Student: What surface does this 77-residue minibinder cover on its target, the UPF0301 protein AMJ62_00500 from Myxococcia?

The target is: MRCPFFNHTLVLLVDHGDEGSFGFVINRRTDLDMTDVFNEVGVRVRAEGAVRAPVLLGGPVAPESGWILYDAEGIPAPSSGKTITVGDRIACSASVDLLERIARGDGPDTCAMMLGYSGWGAGQLESEMRQGSWIPVDLDYHLVFDTPIEKRWEAALATLGIDPALVIDSQIGSA

The starting binder is: SRERLRAIMDRTFREFLDWDPDDPSQPPKLMVAVNLDGNPPQPAAAARSSEPTEEDLKGMGPRMRDAARAGFRLRRR

In silico complex, binder last:
């Protein structure tokens, strides 16, 4: 069997409507770290903890386009750039201002950089769900920030009581 | 069991269809990629540019096109 590229991905849906859907894979690492991100943007690191955030591959589209996924509790809104609130505590921001705050030690304590994104056209996500490509799970803050990246996919299935072995090898589709 | 998995998938799909992403009282969704019937999502990223193309943006409404364009740019040197 050829290995599908997106086996075991978990996508945070950031926007969804009649015109389509937009989101980020949250369980794939890049080979970059935050030092690389700061260097590429031209932002000087002034806080030791600024480089701890992981750099994730958010999806196959525009992989050099960056977003910051963060715990927004108690964090002033970025002064510029697009920021999208996800639920009541999580935000995704394309703000260089926020990136500069992180570099200074004035940013959120919990965050991740995401490079690239995932998108679906009108009705496409629903069609893919009907075909058995995706299972929706309610967002859990602890799964997004407190679960090790490598365990997030299984943890999401566990919230529904689904054994990962039942969904990895097309077992439902083999009669 | 397969019957239990099918019931879970049917229920979660119906709940997704009733989900209002603009209602702050409803939790947002995580999409778990599975390989049922051999249809996992496929990446386009290996061949794509750092900017969304018109093909990537085709079929998206204005709100989603704006979001897709918003990411700040990183350039490896």
């Amino acid at each position: 069997m050829r290995c599908p590229f997106f086996n075991h991905t978990l996508v945070l849906l950031v926007d969804h409507g009649d015109e389509g859907s937009f989101g980020f894979v949250i369980n794939r690492r890049t080979d970059l770290d935050m030092t690389d991100v700061f260097n590429e943007v031209g932002v000087r690191v002034r806080a030791e903890g600024a480089v701890r955030a992981p750099v994730l591959l958010g999806g196959p589209v525009a992989p050099e386009s960056g977003w910051i996924l963060y715990d927004a509790e108690g964090i002033p809104a970025p002064s510029s750039g697009k920021t999208i609130t996800v639920g009541d505590r999580i935000a995704c921001s394309a703000s260089v201002d926020l990136l500069e705050r992180i570099a200074r030690g004035d940013g959120p304590d919990t965050c991740a950089m995401m490079l690239g994104y995932s998108g679906w056209g009108a009705g496409q996500l629903e069609s893919e769900m009907r075909q058995g490509s995706w299972i929706p799970v309610d967002l859990d803050y602890h799964l997004v920030f407190d679960t090790p990246i490598e365990k997030r996919w299984e943890a999401a299935l566990a919230t529904l009581g689904i054994d990962p072995a039942l969904v990895i090898d097309s077992q439902i589709g083999s009669a | 069991s397969r019957e239990r998995l099918r019931a879970i998938m049917d229920r979660t799909f119906r709940e997704f269809l009733d989900w209002d992403p603009d209602d702050p009282s409803q939790p947002p969704k995580l999409m778990v990629a599975v390989n049922l019937d051999g249809n996992p999502p496929q990446p386009a990223a290996a061949a794509r540019s750092s900017e969304p193309t018109e093909e990537d943006l085709k079929g998206m409404g204005p709100r989603m096109r704006d979001a897709a364009r918003a990411g700040f740019r990183l350039r490896r040197r």

Tutor: It covers a broad, largely hydrophobic stretch of strands and neighbouring helices. The binder's first strand pairs with target strands around Val11 and Ile135, with its first helix alongside. A long loop leads to a second helix and strand near target Phe22 and Gly66. All structures and outcomes here are computed predictions, untested by experiment.

Student: Taking the start as our working design, true or false: P28R/S50A strengthens predicted binding.

Tutor: False; it is essentially unchanged. Binder Arg28 trades contact with target Gly87 for hydrogen bonds to the backbone of Val14 and Thr85, while binder Ala50 adds a backbone bond to target Glu64. Such bonds may only repay the cost of displacing water. Only an improvement replaces the working design, so the start stays.

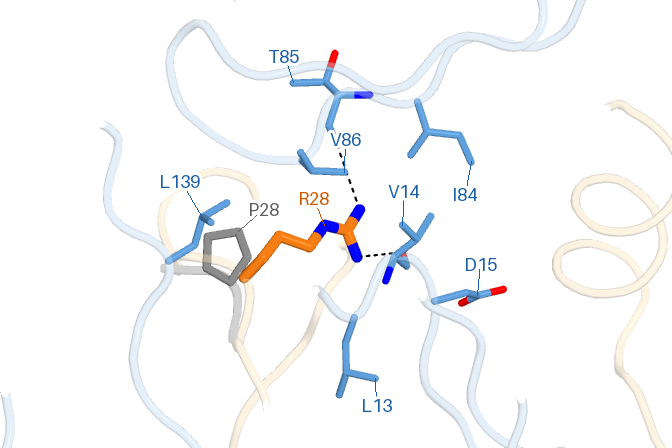
P28R is shown near target Val14 and Thr85, with the old side chain gray, the new one orange and target residues blue. Dashes in these pictures mark polar contacts in a single prediction; the text counts only contacts that most of the models share.

Student: Would one expect P41Y/E51M to bind less well than the working design?

Tutor: No, comparable binding is expected. In the binder's long loop, Tyr41 keeps target Phe6 and Trp134 and adds Glu128, while Met51 only grazes target Ala62. Binder Asn39 loses its bond to target Ser133, perhaps offsetting these gains.

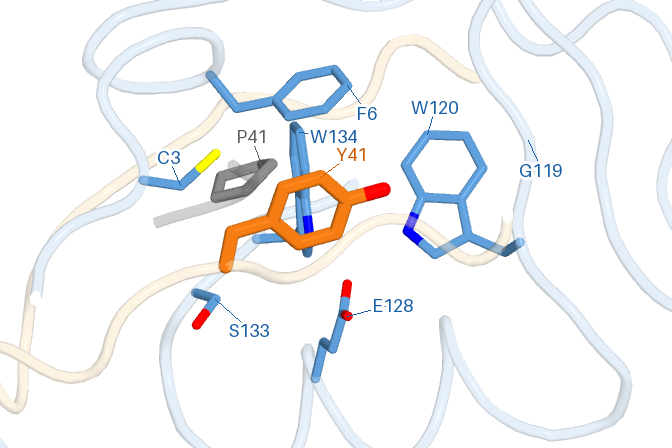
P41Y is shown with target Phe6, Glu128 and Trp134.

Student: What is the expected affinity change for I8F/P41I/A68Y?

Tutor: A decrease. Binder Phe8 keeps the same partners and Tyr68 adds target Phe22, but Ile41 leaves target Phe6 and Trp134. Binder Asp22 and Glu51 also approach like charges on target Asp15 and Glu64. Lost packing and repulsion could both contribute.

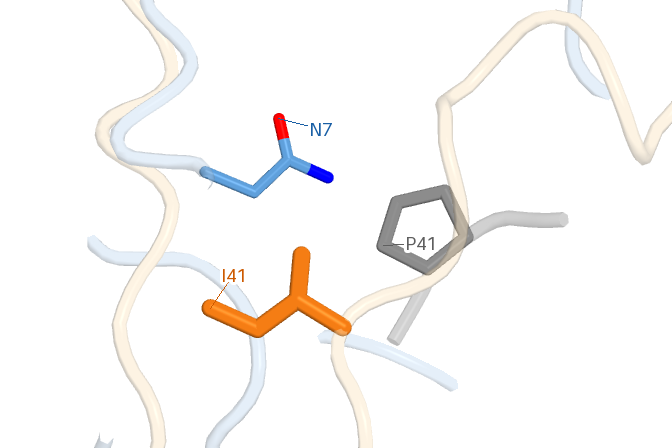
P41I is shown near target Asn7, with the old binder laid onto the new pose.

Student: Sort V34T/P43G/E51P by prediction: stronger binder, weaker binder, or no change.

Tutor: No change. Binder Thr34 gives up contact with target Trp134 but bonds to the backbone of Gly132 and Ser133. Binder Gly43 exchanges packing on target Phe6 for backbone bonds to Gln124 and Glu128, and position 51 still has no lasting contact. The trades seem to balance.

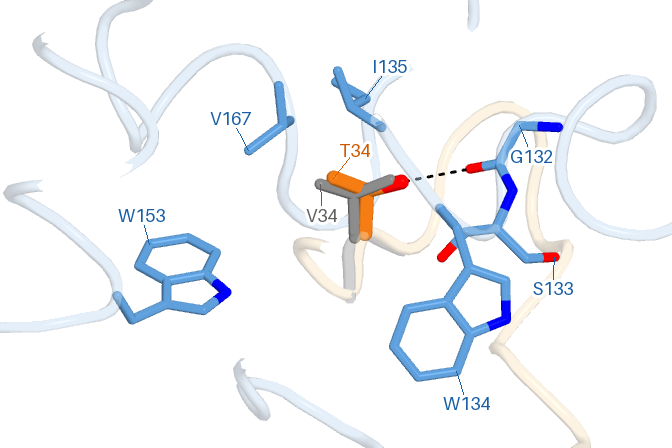
V34T is shown with target Gly132, Ser133 and Ile135.

Student: True or false: F16N/L36K/D56N strengthens predicted binding.

Tutor: False; it gets far weaker. In the first helix, binder Phe16 nestles among target Leu13, His16, Leu125, Met129 and Pro136, whereas the small, polar Asn reaches only Pro136. Binder Lys36 loses target Val167, Ile172 and the backbone bond to Gly132, and Asn56 scarcely reaches target Val61. Emptying a hydrophobic pocket is a likely cause, though this candidate does not isolate it.

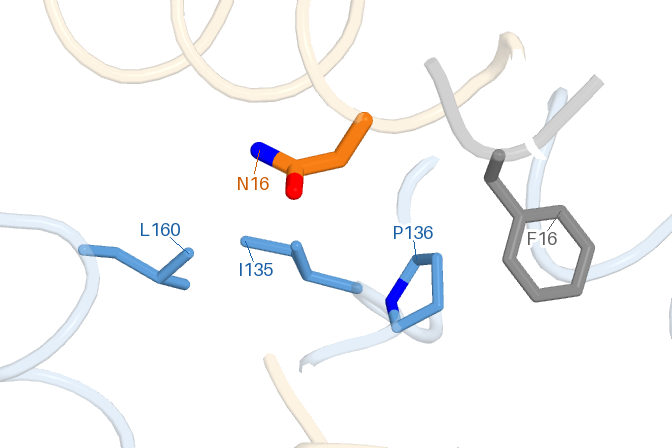
F16N is shown near target Pro136, with the old binder overlaid on the new pose.

Student: Is M64Y/D66E/A67L expected to bind less well than the working design?

Tutor: No; it is predicted to bind better. In the binder's second helix, Tyr64 shifts from target Gly20 and Ser21 to Phe22, Tyr117 and Gly119. Binder Leu67 extends beyond target Phe22 to Asp15, Lys82 and Ile84, and Glu66 preserves the salt bridge to target Lys82. Binder Met60 also gains target Trp120 and Gly121. Larger side chains probably fill this partly aromatic surface better, and all three replacements enter the working design.

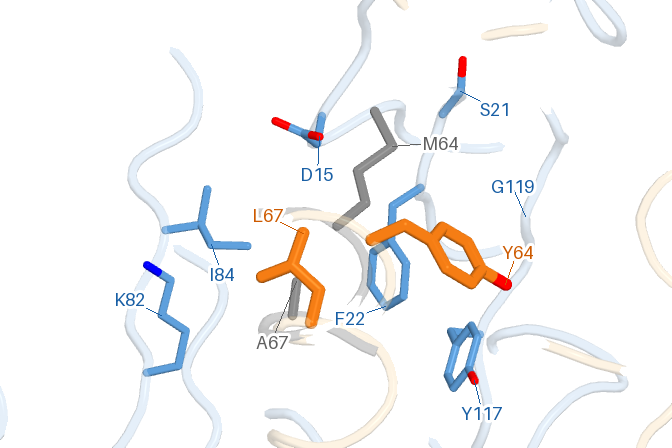
M64Y and A67L are shown with target Phe22, Ile84 and Tyr117.

Student: What affinity change is expected for Q42R/P43V/A47W?

Tutor: None to speak of. Binder position 42 bonds to target Gln124 and Glu128 through its backbone, which Arg supplies too. Binder Val43 keeps target Phe6 and Trp120 but loses Trp134, and position 47 merely brushes the target even as Trp.

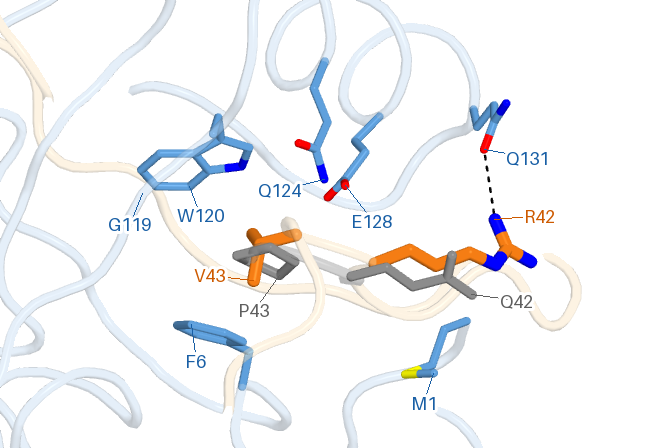
P43V and Q42R are shown with target Phe6, Trp120, Gln124 and Glu128.

Student: Where do the predictions put P27Y/L36T: stronger, weaker, or no change?

Tutor: Weaker. Binder Pro27 rests against target Asp138, whereas Tyr only skims Leu139. Binder Thr36 retains its backbone bond to target Gly132, adds another hydrogen bond there, and shifts its packing to Val167. Losing proline's rigidity just before the strand might matter, but the contacts do not settle it.

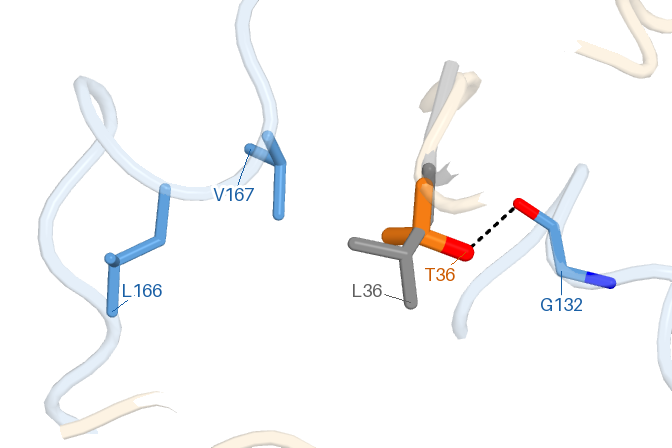
L36T is shown with target Gly132, Leu166 and Val167.

Student: True or false: N35P/P43G improves modelled binding.

Tutor: False; it stays about level. Binder position 35 goes from glancing contacts to resting on target Gln171. Binder Gly43 gives up target Phe6, Trp120 and Trp134 for backbone bonds to Gln124 and Glu128, while binder Gln42 loses its own bond to Gln124. This looks like an even exchange.

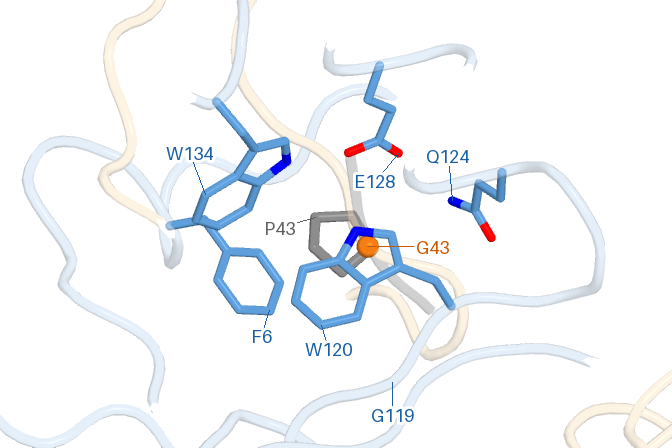
P43G is shown with target Phe6, Gln124 and Glu128.

Student: Would one expect F13Y/P41N/F72M to bind less well?

Tutor: No, similar binding is predicted. Binder Tyr13 keeps its packing and adds a hydrogen bond to target Arg130. Binder Asn41 holds target Phe6 and Trp134 and bonds to Ser133. In the second strand, binder Met72 loses target Val41, Trp67 and Val96 but still reaches Ile68, Leu99 and Met113, so a long, flexible hydrophobe may substitute for the ring.

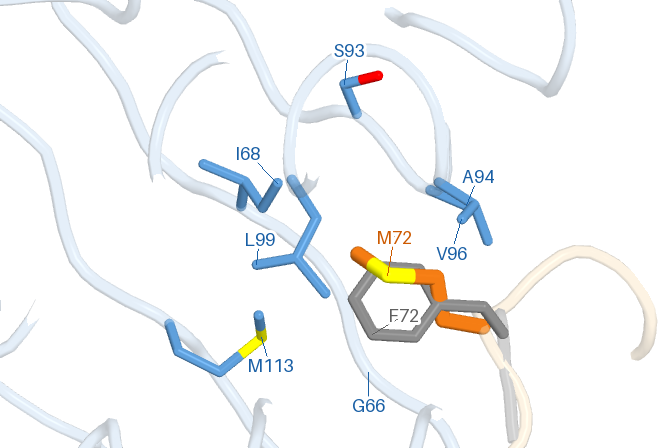
F72M is shown with target Ile68, Leu99 and Met113.

Student: What is the expected affinity change for P28A/M31A/A33S?

Tutor: Essentially none. Binder Ala28 loses target Gly87, and Ala31 loses target Leu125, Met129 and Pro136. Binder Ser33 adds bonds to the target backbone at Phe6, His8 and Thr9. All three keep their backbone pairing, which, with the new bonds, may explain the tolerance.

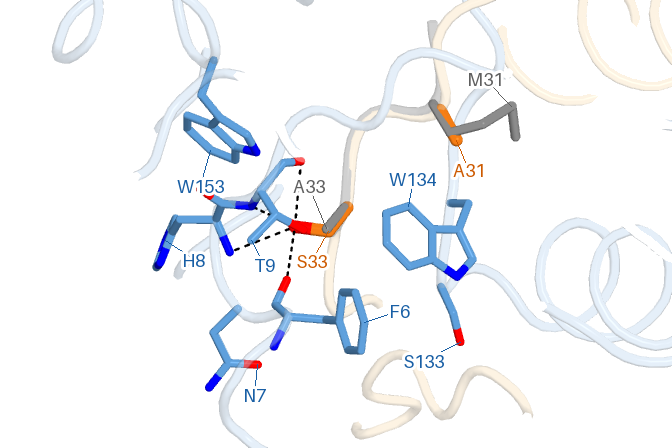
M31A and A33S are shown with target Phe6, His8, Thr9 and Trp134.

Student: Sort S1Y/T12L into its predicted bin: stronger binder, weaker binder, or no change.

Tutor: A weaker binder, by prediction. Binder Tyr1 settles more fully on target Leu166, and Leu12 keeps target Pro136 and Leu160, but binder Ile8 loses target Leu160 and Ile162. The added bulk may nudge the first helix out of position.

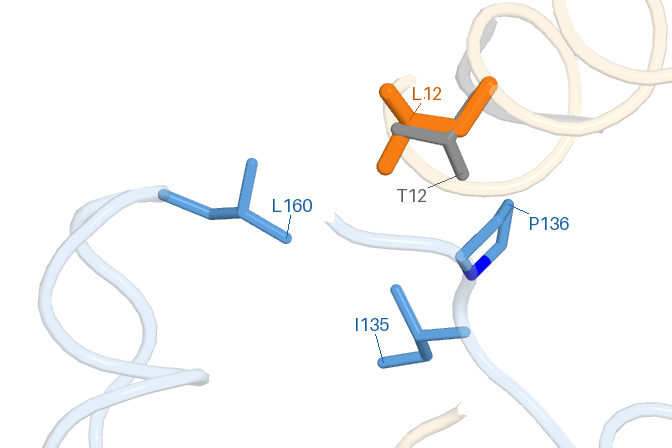
T12L is shown with target Ile135, Pro136 and Leu160.

Student: True or false: F16A/F72L strengthens predicted binding.

Tutor: False; it gets much weaker. Binder Ala16 retains only target Pro136. Binder Leu72 keeps its backbone pairing, but its lost partners include target Ile68, Leu99 and Met113, which both Phe and Met reach. Two pockets are probably underfilled, and their shares of the loss cannot be separated.

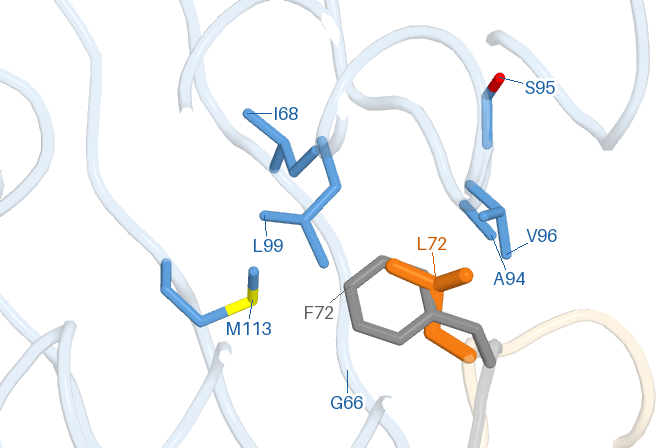
F72L is shown with target Gly66, Ile68, Ala94 and Val96.

Student: Would one expect P21I/P43G to bind less well than the working design?

Tutor: No; better binding is expected, and both replacements are carried forward. In the loop after the first helix, binder Pro21 touches only target His16, while Ile adds Val14 and Asp15. Binder Gly43 again trades aromatic packing for backbone bonds. Because P43G also appears in two neutral candidates, Ile21 is the likelier contributor, although neither is tried alone.

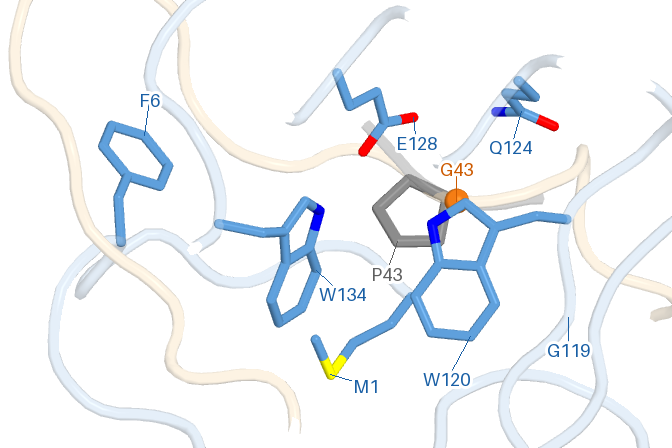
P43G is shown with target Trp120, Gln124 and Glu128.

Student: What affinity change is expected for R2A/P28Q/L30F?

Tutor: None of note. Binder Arg2 has little contact to lose, and Gln28 drops target Gly87 but stays paired with Leu139. Binder Phe30 keeps leucine's partners and adds others, including target Ile26 and Val144, while binder Asn35 loses its backbone bond to target Val167. Leucine may already fill this site adequately.

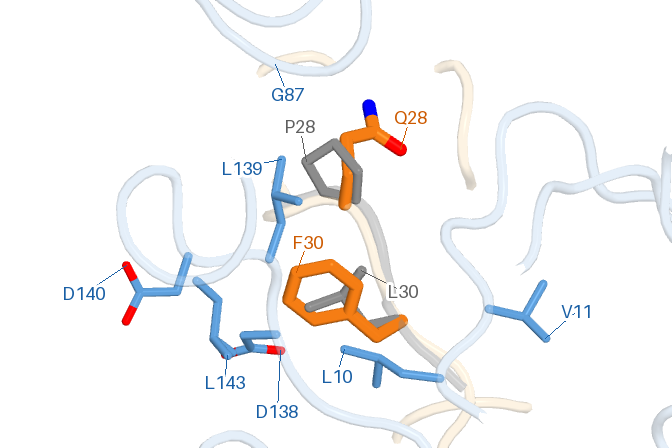
L30F and P28Q are shown with target Leu10, Leu139 and Leu143.

Student: Which predicted bin takes P62H/Y64F: stronger, weaker, or no change?

Tutor: No change. Binder His62 turns a faint contact with target Glu19 into a backbone hydrogen bond. Binder Phe64 loses target Ser21 but keeps Phe22, Tyr117 and Gly119, suggesting that the ring matters more than the hydroxyl.

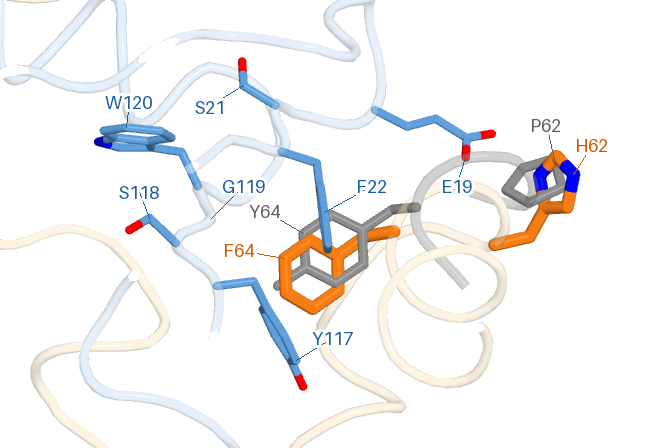
Y64F and P62H are shown with target Glu19, Phe22 and Tyr117.

Student: True or false: L17H/A33Y improves computed binding.

Tutor: False; it weakens. Binder His17 loses only a marginal contact with target Glu126. Binder Tyr33 keeps its strand pairing and spreads onto target Phe6, Asn7 and Ser133, but nearby binder Val34 loses target Trp134, and Asn35 its bond to target Val167. The ring may crowd the strand's end, and binder Glu51 nearing target Glu64 could add repulsion.

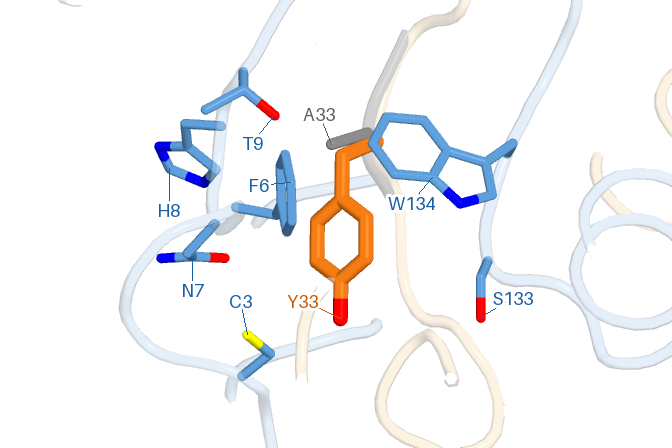
A33Y is shown with target Phe6, Asn7, Thr9 and Trp134.

Student: Is V34L/P40E predicted to bind less well than the working design?

Tutor: No, comparable binding is expected. Binder Leu34 has the same partners as Val, and Glu40 meets target Pro4 instead of grazing Ser133. Binder Asn35 and Leu36 lose backbone bonds to the target, apparently at little net cost.

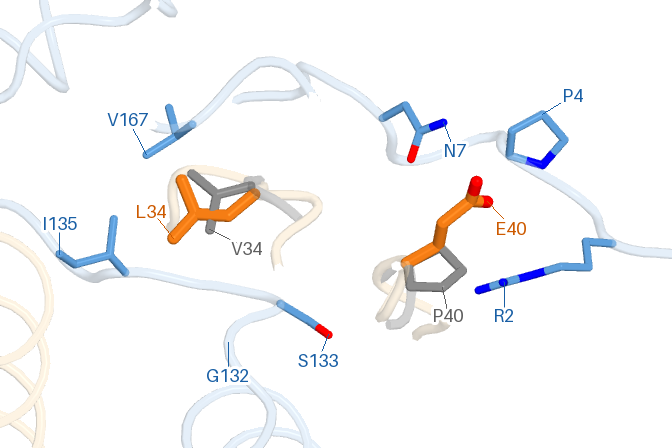
V34L and P40E are shown with target Pro4, Ser133, Ile135 and Val167.

Student: Which design comes out best overall?

Tutor: The one carrying P21I/P43G/M64Y/D66E/A67L, which has a confidently modelled interface and is predicted to bind better than the start.

Its sequence is: SRERLRAIMDRTFREFLDWDIDDPSQPPKLMVAVNLDGNPPQGAAAARSSEPTEEDLKGMGPRYRELARAGFRLRRR

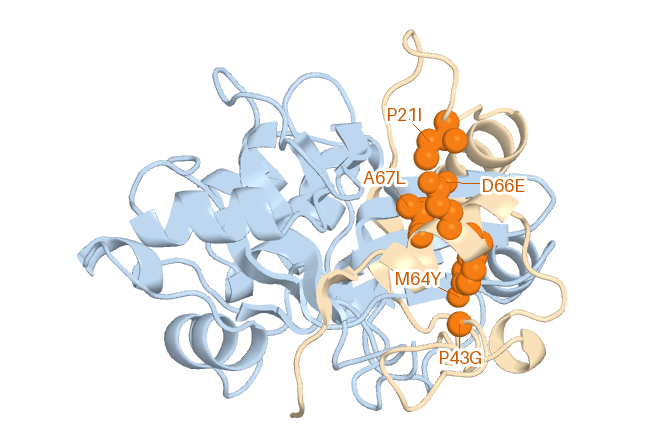
The final complex shows the target in pale blue and the binder in pale orange, with side chains that differ from the start as orange spheres.

Student: What does this target want from a binder?

Tutor: The predictions favor backbone pairing along binder residues 28 to 34, flanked by well-filled hydrophobic pockets. Since replacements come in groups, each preference is an inference. On the binder, the favored choices are Phe at 16, Phe or Met at 72, an aromatic ring at 64 with Leu at 67, and Ile at 21 alongside Gly at 43. An acidic residue at 66 maintains the salt bridge to target Lys82. Binder position 28 is permissive, 30 accepts Leu or Phe, and 33 suits a small Ala or Ser.

The predictions argue most strongly against shrinking binder Phe16, a feature of both large losses. They also suggest avoiding bulk at binder positions 12 and 33, Leu at 72, disturbance of Pro27 or Leu36, and acidic side chains near target Asp15 or Glu64. Extra loop hydrogen bonds generally bring little predicted gain, so the better prospect is fuller packing that leaves the strand pairing and first helix in place.